Our target is a single-stranded DNA-binding protein from Thermomonosporaceae, possibly just one domain of it: MMNSDFCAEIIGHIDSDIRQIELRDGVGCSFRIQTLRTYTDEWGVLHNKPMWIPVITFDTTMTAKITRDFPRGSFVQIISRELRWNEPRQAKNGKYYNNVDFVIDAIESARNEVPADAGVIAGVTV

Our starting binder is this nanobody: QVQLVESGGGLVQAGGSLRLSCAASGFDIEFGSFYWYRQAPGKEREWVAAIYVLFNLKEYADSVKGRFTISRDNAKNTVYLQMNSLKPEDTAVYYCYVETEDEYWGQGTQVTVSA

Modelled complex:
């Protein structure tokens, strides 16, 4: 028996309205997580790359948890084990964007903690 | 629907200052990420500044760092670009841009810096 899996961890801020999805037997929801990938190039220069990751759930219990506990702006950790492929959507500017949703397996609060620097724990902007 | 309206452009002598405004409607600037881009005639549009609101982080292109400042006023739902020590090479149409669920661009405002 082969052991095969897909798992994605998404850590960021909820940066959209939480849109409810009417289901035959309940409600789901969808929204976007803004992540910020930080990397250092070959010259040692720090860069930030924002990404908006679309997420979705079709589980009514999870929808209720999200609506109660994770308003827009919340900093969350999401585990996804499934992708949903949708028809590509054309934005108002004529640009097509990727129309893949990460199906939410788990969602919890995350802490937006700055890594410890020399002597700076209480100050984020040293 | 989301709309971005830039204002505050104009003609200024080198060494002068301007403040651009980007008034947002249909969108709460407490969220999302806001950018200023510029495009000189015959050139590609280039990034100038960014504010990643939920991360409380600001970024600038090297060509403007130390001279330009991005900021916001949540009460007025407006994002600003303060441009100091202006140079002729800063002459361009300046665009406000926001990315959230979709991408939205303002109409642009002309900035002309004379020698």
């Amino acid at each position: 028996m082969m052991n095969s899996d897909f798992c994605a961890e998404i850590i960021g801020h909820i940066d959209s309205d939480i849109r409810q999805i009417e289901l035959r037997d309940g409600v789901g929801c969808s929204f976007r997580i803004q992540t910020l990938r930080t990397y250092t190039d070959e010259w040692g220069v720090l860069h930030n790359k924002p990404m908006w990751i679309p997420v979705i759930t079709f589980d009514t219990t999870m929808t209720a948890k999200i609506t109660r506990d994770f308003p827009r702006g919340s900093f969350v950790q999401i585990i996804s084990r499934e992708l949903r492929w949708n028809e590509p959507r054309q934005a108002k500017n004529g640009k097509y964007y990727n129309n893949v949703d990460f199906v939410i397996d788990a969602i919890e609060s995350a802490r937006n903690e700055v890594p410890a620097d020399a002597g700076v724990i209480a100050g984020v902007t040293v | 629907q989301v709309q971005l309206v830039e204002s505050g452009g104009g003609l200024v002598q080198a060494g002068g200052s301007l403040r651009l405004s980007c008034a947002a409607s249909g969108f709460d600037i407490e969220f999302g990420s806001f950018y200023w881009y510029r495009q000189a005639p015959g050139k590609e549009r280039e990034w100038v500044a960014a504010i990643y609101v939920l991360f409380n982080l600001k970024e600038y292109a090297d060509s403007v760092k130390g001279r330009f400042t991005i900021s916001r006023d949540n009460a007025k739902n407006t994002v600003y670009l303060q441009m100091n020590s202006l140079k002729p090479e800063d002459t361009a149409v300046y665009y406000c841009y926001v990315e959230t669920e979709d991408e939205y661009w303002g109409q642009g405002t002309q900035v002309t810096v004379s020698a």

The site spans target strands carrying H13, R32, Q34, L36, N48, P50, W52 and F75, along with loops that include A118 to A122. Numbering is sequential along each chain, with no antibody scheme. Every structure and binding effect here, however plausible, is computed and not measured.

Mutations are always in the binder. Each round builds on the best design so far, which we call the template.

## Round 1: K58I/E59T/E99D

We change two CDR2 residues and one in CDR3. The starting design has no convincing placement on the target, so there are no old contacts to describe. The predicted call is that this does nothing to binding, and the template stays. T59 rests on target V126 and D99 on target W52, while I58 grazes T125, but these contacts bring no evident benefit.

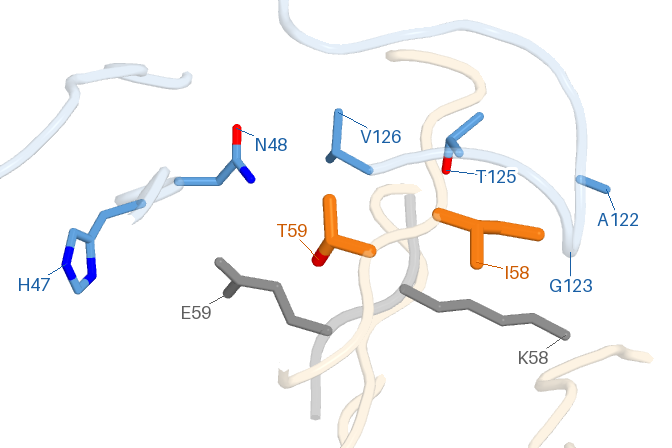
E59T and K58I near target A122, T125 and V126, with old side chains gray, new ones orange and target residues blue. Throughout, dashed lines are the polar contacts of just the one model drawn; the text follows the consensus of the predictions, so the two can differ.

## Round 2: F27L/L57I/E59Q

From the same unplaced start, we change one CDR1 residue and two in CDR2. Predicted affinity goes up, and this becomes the template. Q59 hydrogen-bonds to target N48 and the L46 backbone, I57 lies against target P115 and A118, and L27 makes no lasting contact. Glutamine's amide can both donate and accept hydrogen bonds, which may help, but the three mutations share the credit.

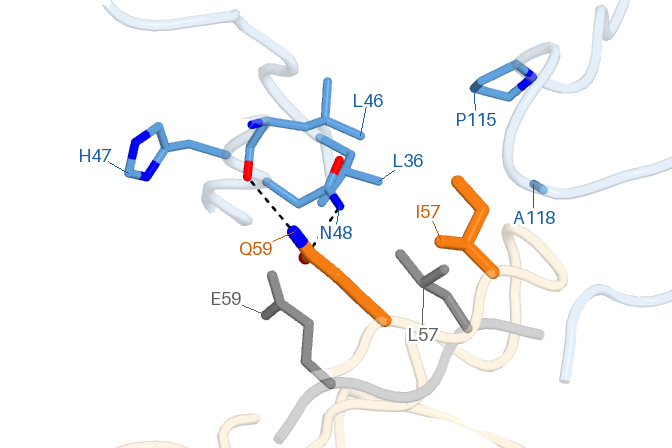
L57I and E59Q with target L46, N48, P115 and A118.

## Round 3: F55W

F55, in CDR2, sits against target H13, Q34, T35 and L36. With tryptophan, we have a far better predicted binder and a new template. W55 keeps those neighbors, reaches G12 and F75, and hydrogen-bonds to Q34. Its broader ring and polar NH probably suit this partly polar patch, outweighing the loss of binder S33's bond to Q34 and I57's contact with A118.

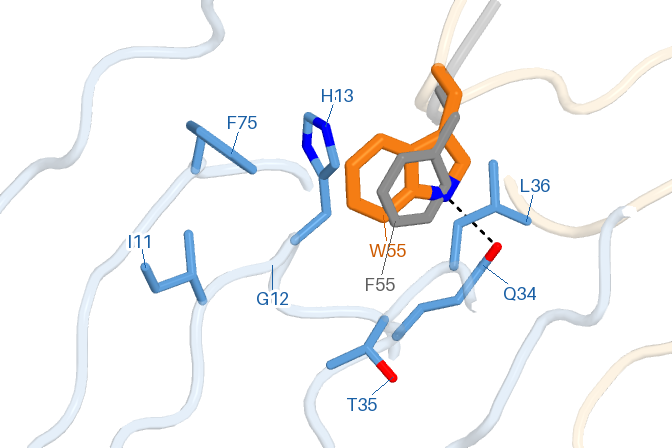
F55W with target G12, H13, Q34, T35, L36 and F75.

## Round 4: K58I/E99R

K58 has no persistent partner, and E99 leans on target W52. The pair is predicted to enhance binding, so we keep both. I58 touches target A122 and forms a backbone-to-backbone hydrogen bond with V120, binder I57 regains A118, and R99 stays on W52. Isoleucine favors an extended backbone, which might encourage that pairing, though we cannot separate its effect from arginine's.

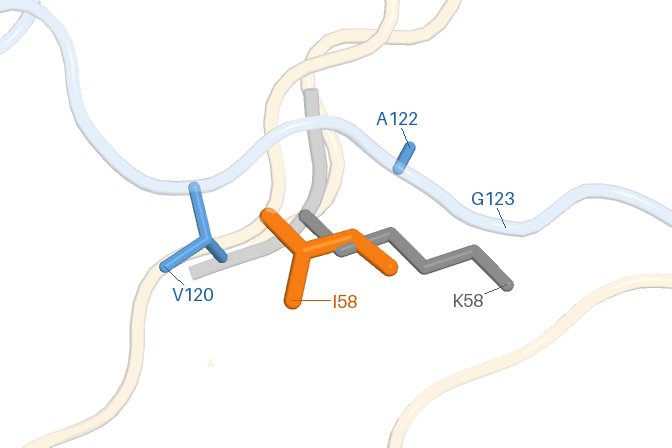
K58I beside target V120, A122 and G123.

## Round 5: I57L

I57 nestles against target V114 and A118. Modelled affinity is essentially flat, and the template stands. L57 touches G119 instead, suggesting that this target loop accommodates either hydrophobic shape.

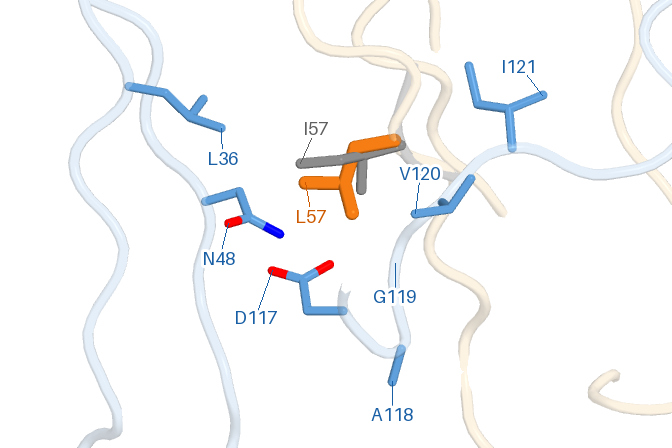
I57L near target A118, G119 and V120.

## Round 6: S33Y/I57L

S33, in CDR1, just brushes target Q34 and P50, while I57 contacts V114 and A118. The result is a far worse predicted binder, which we set aside.

Y33 gains plenty: it meets target Q34, L36, P50 and W52, and hydrogen-bonds to Q34 and the T35 backbone. Binder F31 also gains contacts, and L57 touches A118 and G119. But binder Y52 and I58 lose their bonds to the target backbone, and L54 leaves target D15. Since I57L alone is neutral, the bulky tyrosine is the likely cause, perhaps by displacing CDR2.

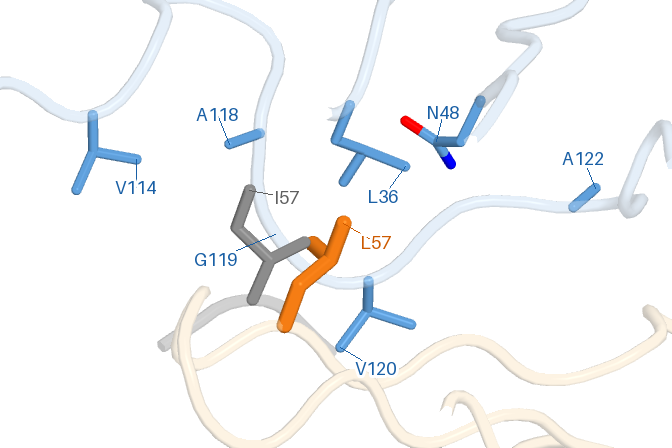
I57L with target V114, A118, G119 and V120.

## Round 7: W55F

W55 covers target G12, H13, T35, L36 and F75 and bonds to Q34. The prediction is that returning to phenylalanine reduces binding, so tryptophan stays. F55 gives up G12, F75 and the hydrogen bond, and binder S33's renewed bond to Q34 apparently cannot compensate. That agrees with round 3.

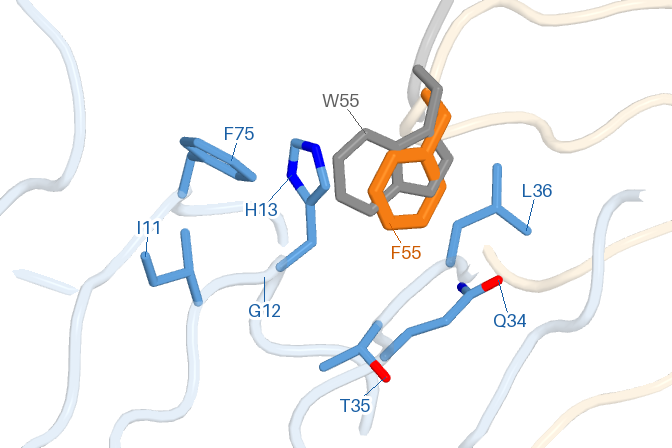
W55F with target G12, H13, Q34, L36 and F75.

## Round 8: N56V

N56, in CDR2, lies on target A122, and their backbones share a hydrogen bond. Predicted affinity drops sharply, and we keep the template. The variant has no reliable placement, so contacts cannot tell us why. One possibility is that this turn needs a backbone shape that asparagine adopts easily and beta-branched valine resists.

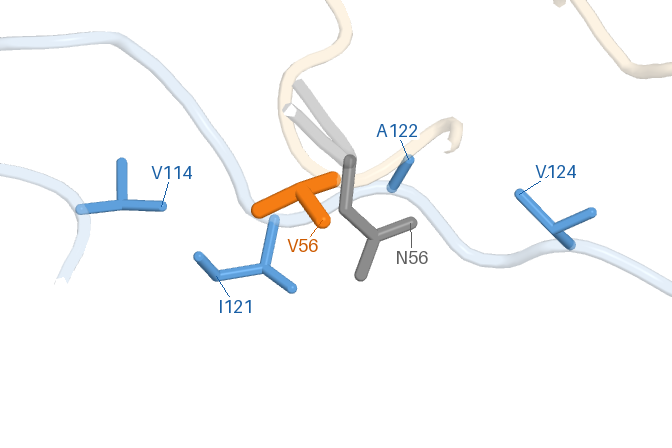
N56V laid onto the earlier design's pose, near target I121, A122 and V124.

## Round 9: Q59E/R99E

Q59 bonds to target N48 and the L46 backbone, and R99 rests on target W52. This is computed to be a far worse binder, and neither mutation is kept. E99 still touches W52 and E59 still bonds to N48, but the L46 bond disappears. So do binder I57's contacts and I58's backbone pairing, although E101 picks up target S16. Glutamate cannot donate a hydrogen bond to a backbone carbonyl, which may explain part of the loss, but the added negative charge at 99 could matter too.

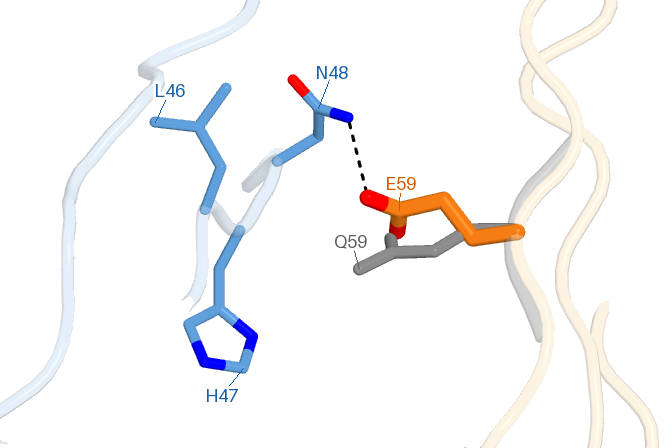
Q59E with target L46, H47 and N48, the old binder laid onto the new pose.

## Round 10: W55L

We return to W55, spread between target H13, L36 and F75 and bonded to Q34. Leucine is predicted to reduce binding greatly, and the template holds. No dependable pose emerges. With tryptophan ahead of phenylalanine and leucine faring so poorly, we can infer that hydrophobicity alone is insufficient: the patch seems to want a broad aromatic face.

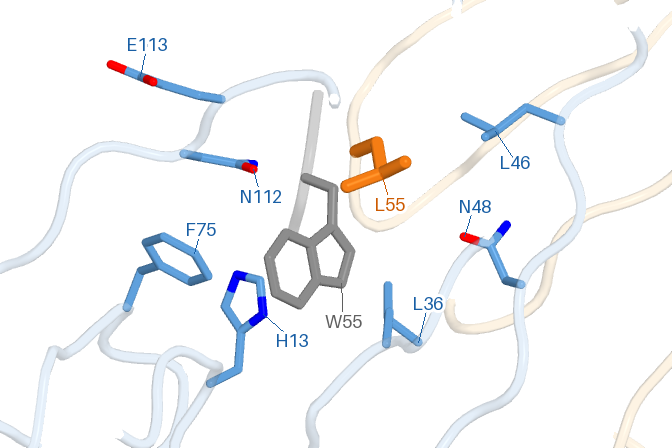
W55L with target H13, L36, N48 and F75.

## Round 11: I57K/E101G

I57 contacts target V114 and A118. E101, in CDR3, lies against target R32 and W52 and forms a salt bridge with R32. Expected affinity falls steeply, so we discard the pair. The model cannot place this variant with confidence. A charge beside the hydrophobic loop could be costly, as could removing the salt bridge, and this round cannot distinguish them.

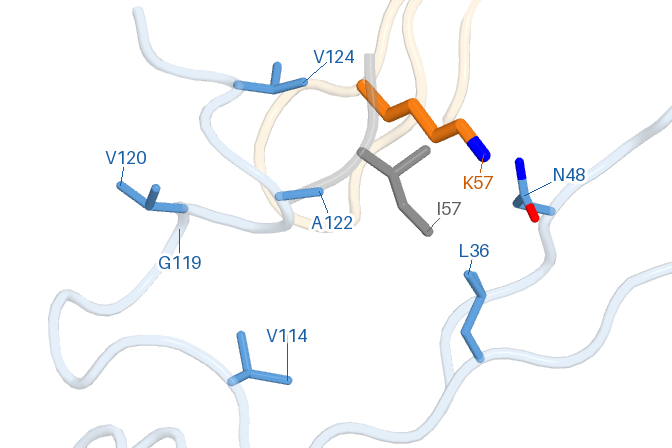
I57K near target L36, V114, G119 and V120.

## Round 12: I51P

I51, at the base of CDR2, only skims target V124. We get a far worse predicted binder with no settled pose, and the template is unchanged. So slight a contact hardly explains that. Proline lacks a backbone NH and probably disrupts the strand supporting CDR2.

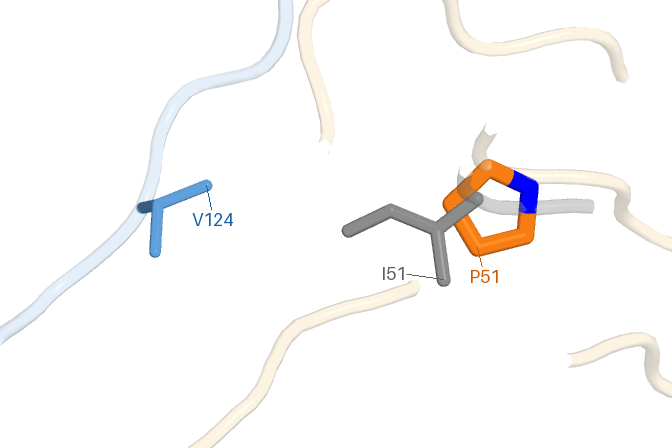
I51P laid onto the earlier design's pose, beside target V124.

## Round 13: I57L/Q59T/E101G

These residues hold three parts of the target: I57 touches V114 and A118, Q59 bonds to L46 and N48, and E101 pairs with R32. The predicted call is much weaker binding, and nothing carries forward. Again, there is no trustworthy pose. Threonine may be too short to replace glutamine's bonds, but its effect is entangled with the other changes.

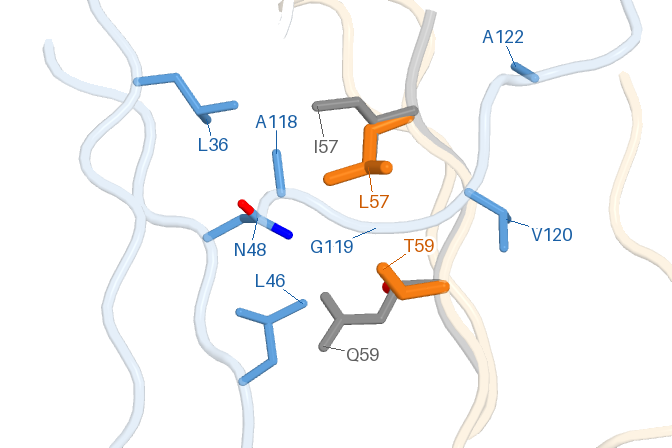
I57L and Q59T laid onto the earlier design's pose, near target L46, N48 and A118.

## Round 14: S33V/R99D/E101G

S33 grazes target Q34 and P50, R99 sits on target W52, and E101 contacts both W52 and R32. Predicted affinity rises, and all three mutations enter the template.

V33 settles on target P50 and W52, D99 keeps W52, and G101 is left with only faint contacts. The backbones of binder T100 and F31 now bond to target R32 and Q34, respectively, and F31 takes over target D15 from L54.

Valine plausibly fills a space too tight for tyrosine, and glycine may let CDR3 adjust, though no mutation is isolated. The salt bridge is dispensable in this combination, so E101G need not be the culprit in rounds 11 and 13.

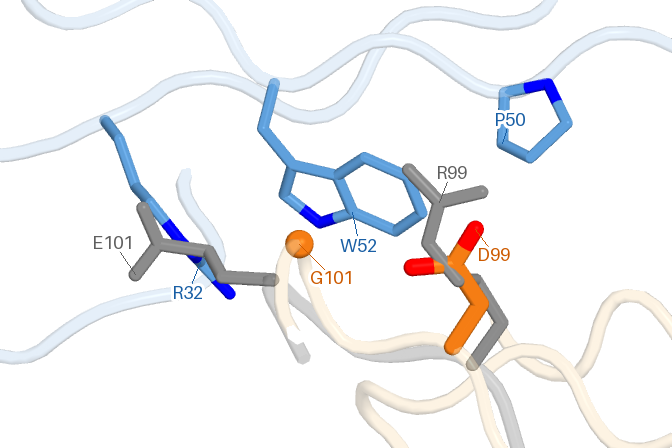
E101G and R99D with target R32, P50 and W52.

## Round 15: N56R/I57L/E103N

In this template, N56 only brushes the target's V120 to V124 stretch, I57 touches A118, and E103 has no regular partner. We see no real change in predicted binding and keep the template. The pose shifts, with L57 grazing target L36, N48 and V120, and neither R56 nor N103 holding a contact. Asparagine at 56 is therefore replaceable here, so round 8 may reflect valine's branching or that template's closer contact.

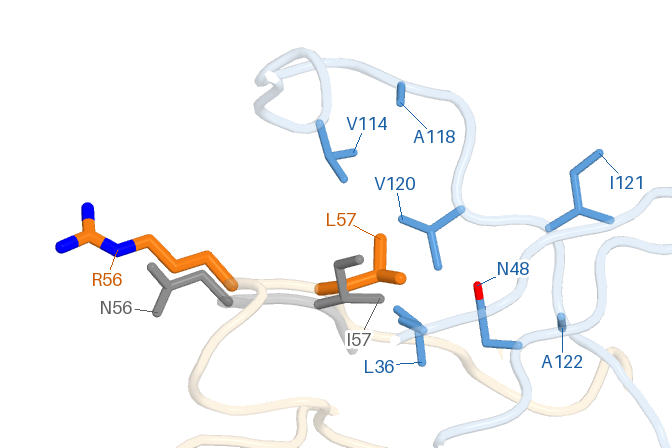
I57L and N56R near target L36, N48, V120 and A122.

## Round 16: I57L

Now we make this swap alone, with I57 resting on target A118. It is predicted to leave binding about the same, so isoleucine stays. L57 moves to G119, as in round 5, again suggesting a forgiving contact.

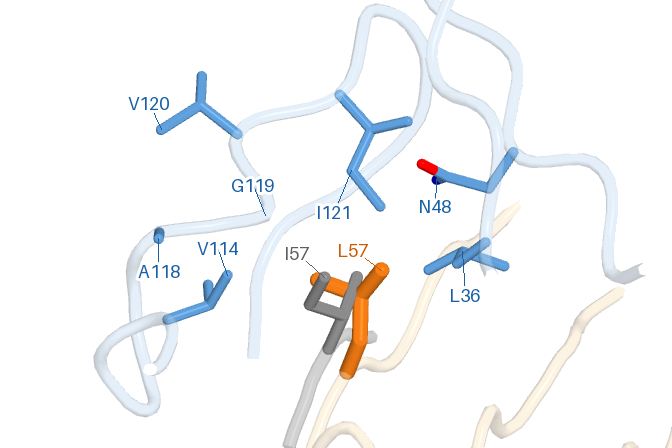
I57L with target A118, G119 and V120.

## The design and its interface

The best design comes from round 14 and carries F27L/S33V/F55W/L57I/K58I/E59Q/E99D/E101G. It has a confidently modelled interface and is predicted to bind far better than the start.

Here is its sequence: QVQLVESGGGLVQAGGSLRLSCAASGLDIEFGVFYWYRQAPGKEREWVAAIYVLWNIIQYADSVKGRFTISRDNAKNTVYLQMNSLKPEDTAVYYCYVDTGDEYWGQGTQVTVSA

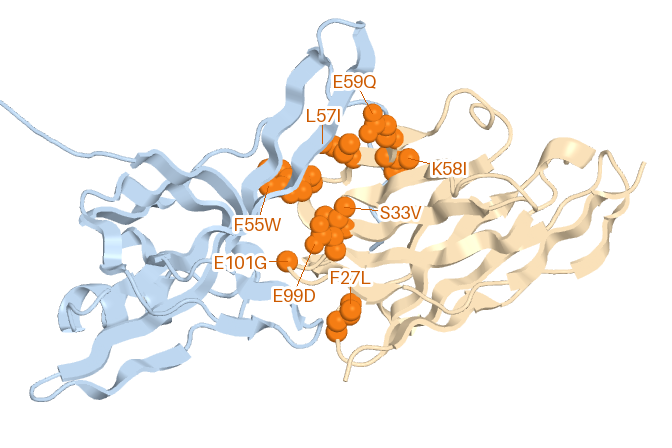
The whole final complex, with the target pale blue, the binder pale orange and side chains that differ from the start as orange spheres.

So what does this target want? Above all, the predictions favor tryptophan at binder position 55, covering the patch around target H13, L36 and F75 while bonding to Q34. With less certainty, they favor glutamine at 59 for target L46 and N48, and a small hydrophobic residue at 33 for target P50 and W52. Either isoleucine or leucine serves at 57, beside the A118 loop.

Binder F31, Y52, L54 and T100 complete the interface, though they are never varied. Position 99 touches target W52 with either charge, and no clear preference emerges.

The predictions argue against a smaller side chain at 55, tyrosine at 33, valine at 56 and proline at 51. Lysine at 57 and glutamate or threonine at 59 are suspect, but appear only in combinations. And added contacts seem to help only when the rest of CDR2 stays well seated.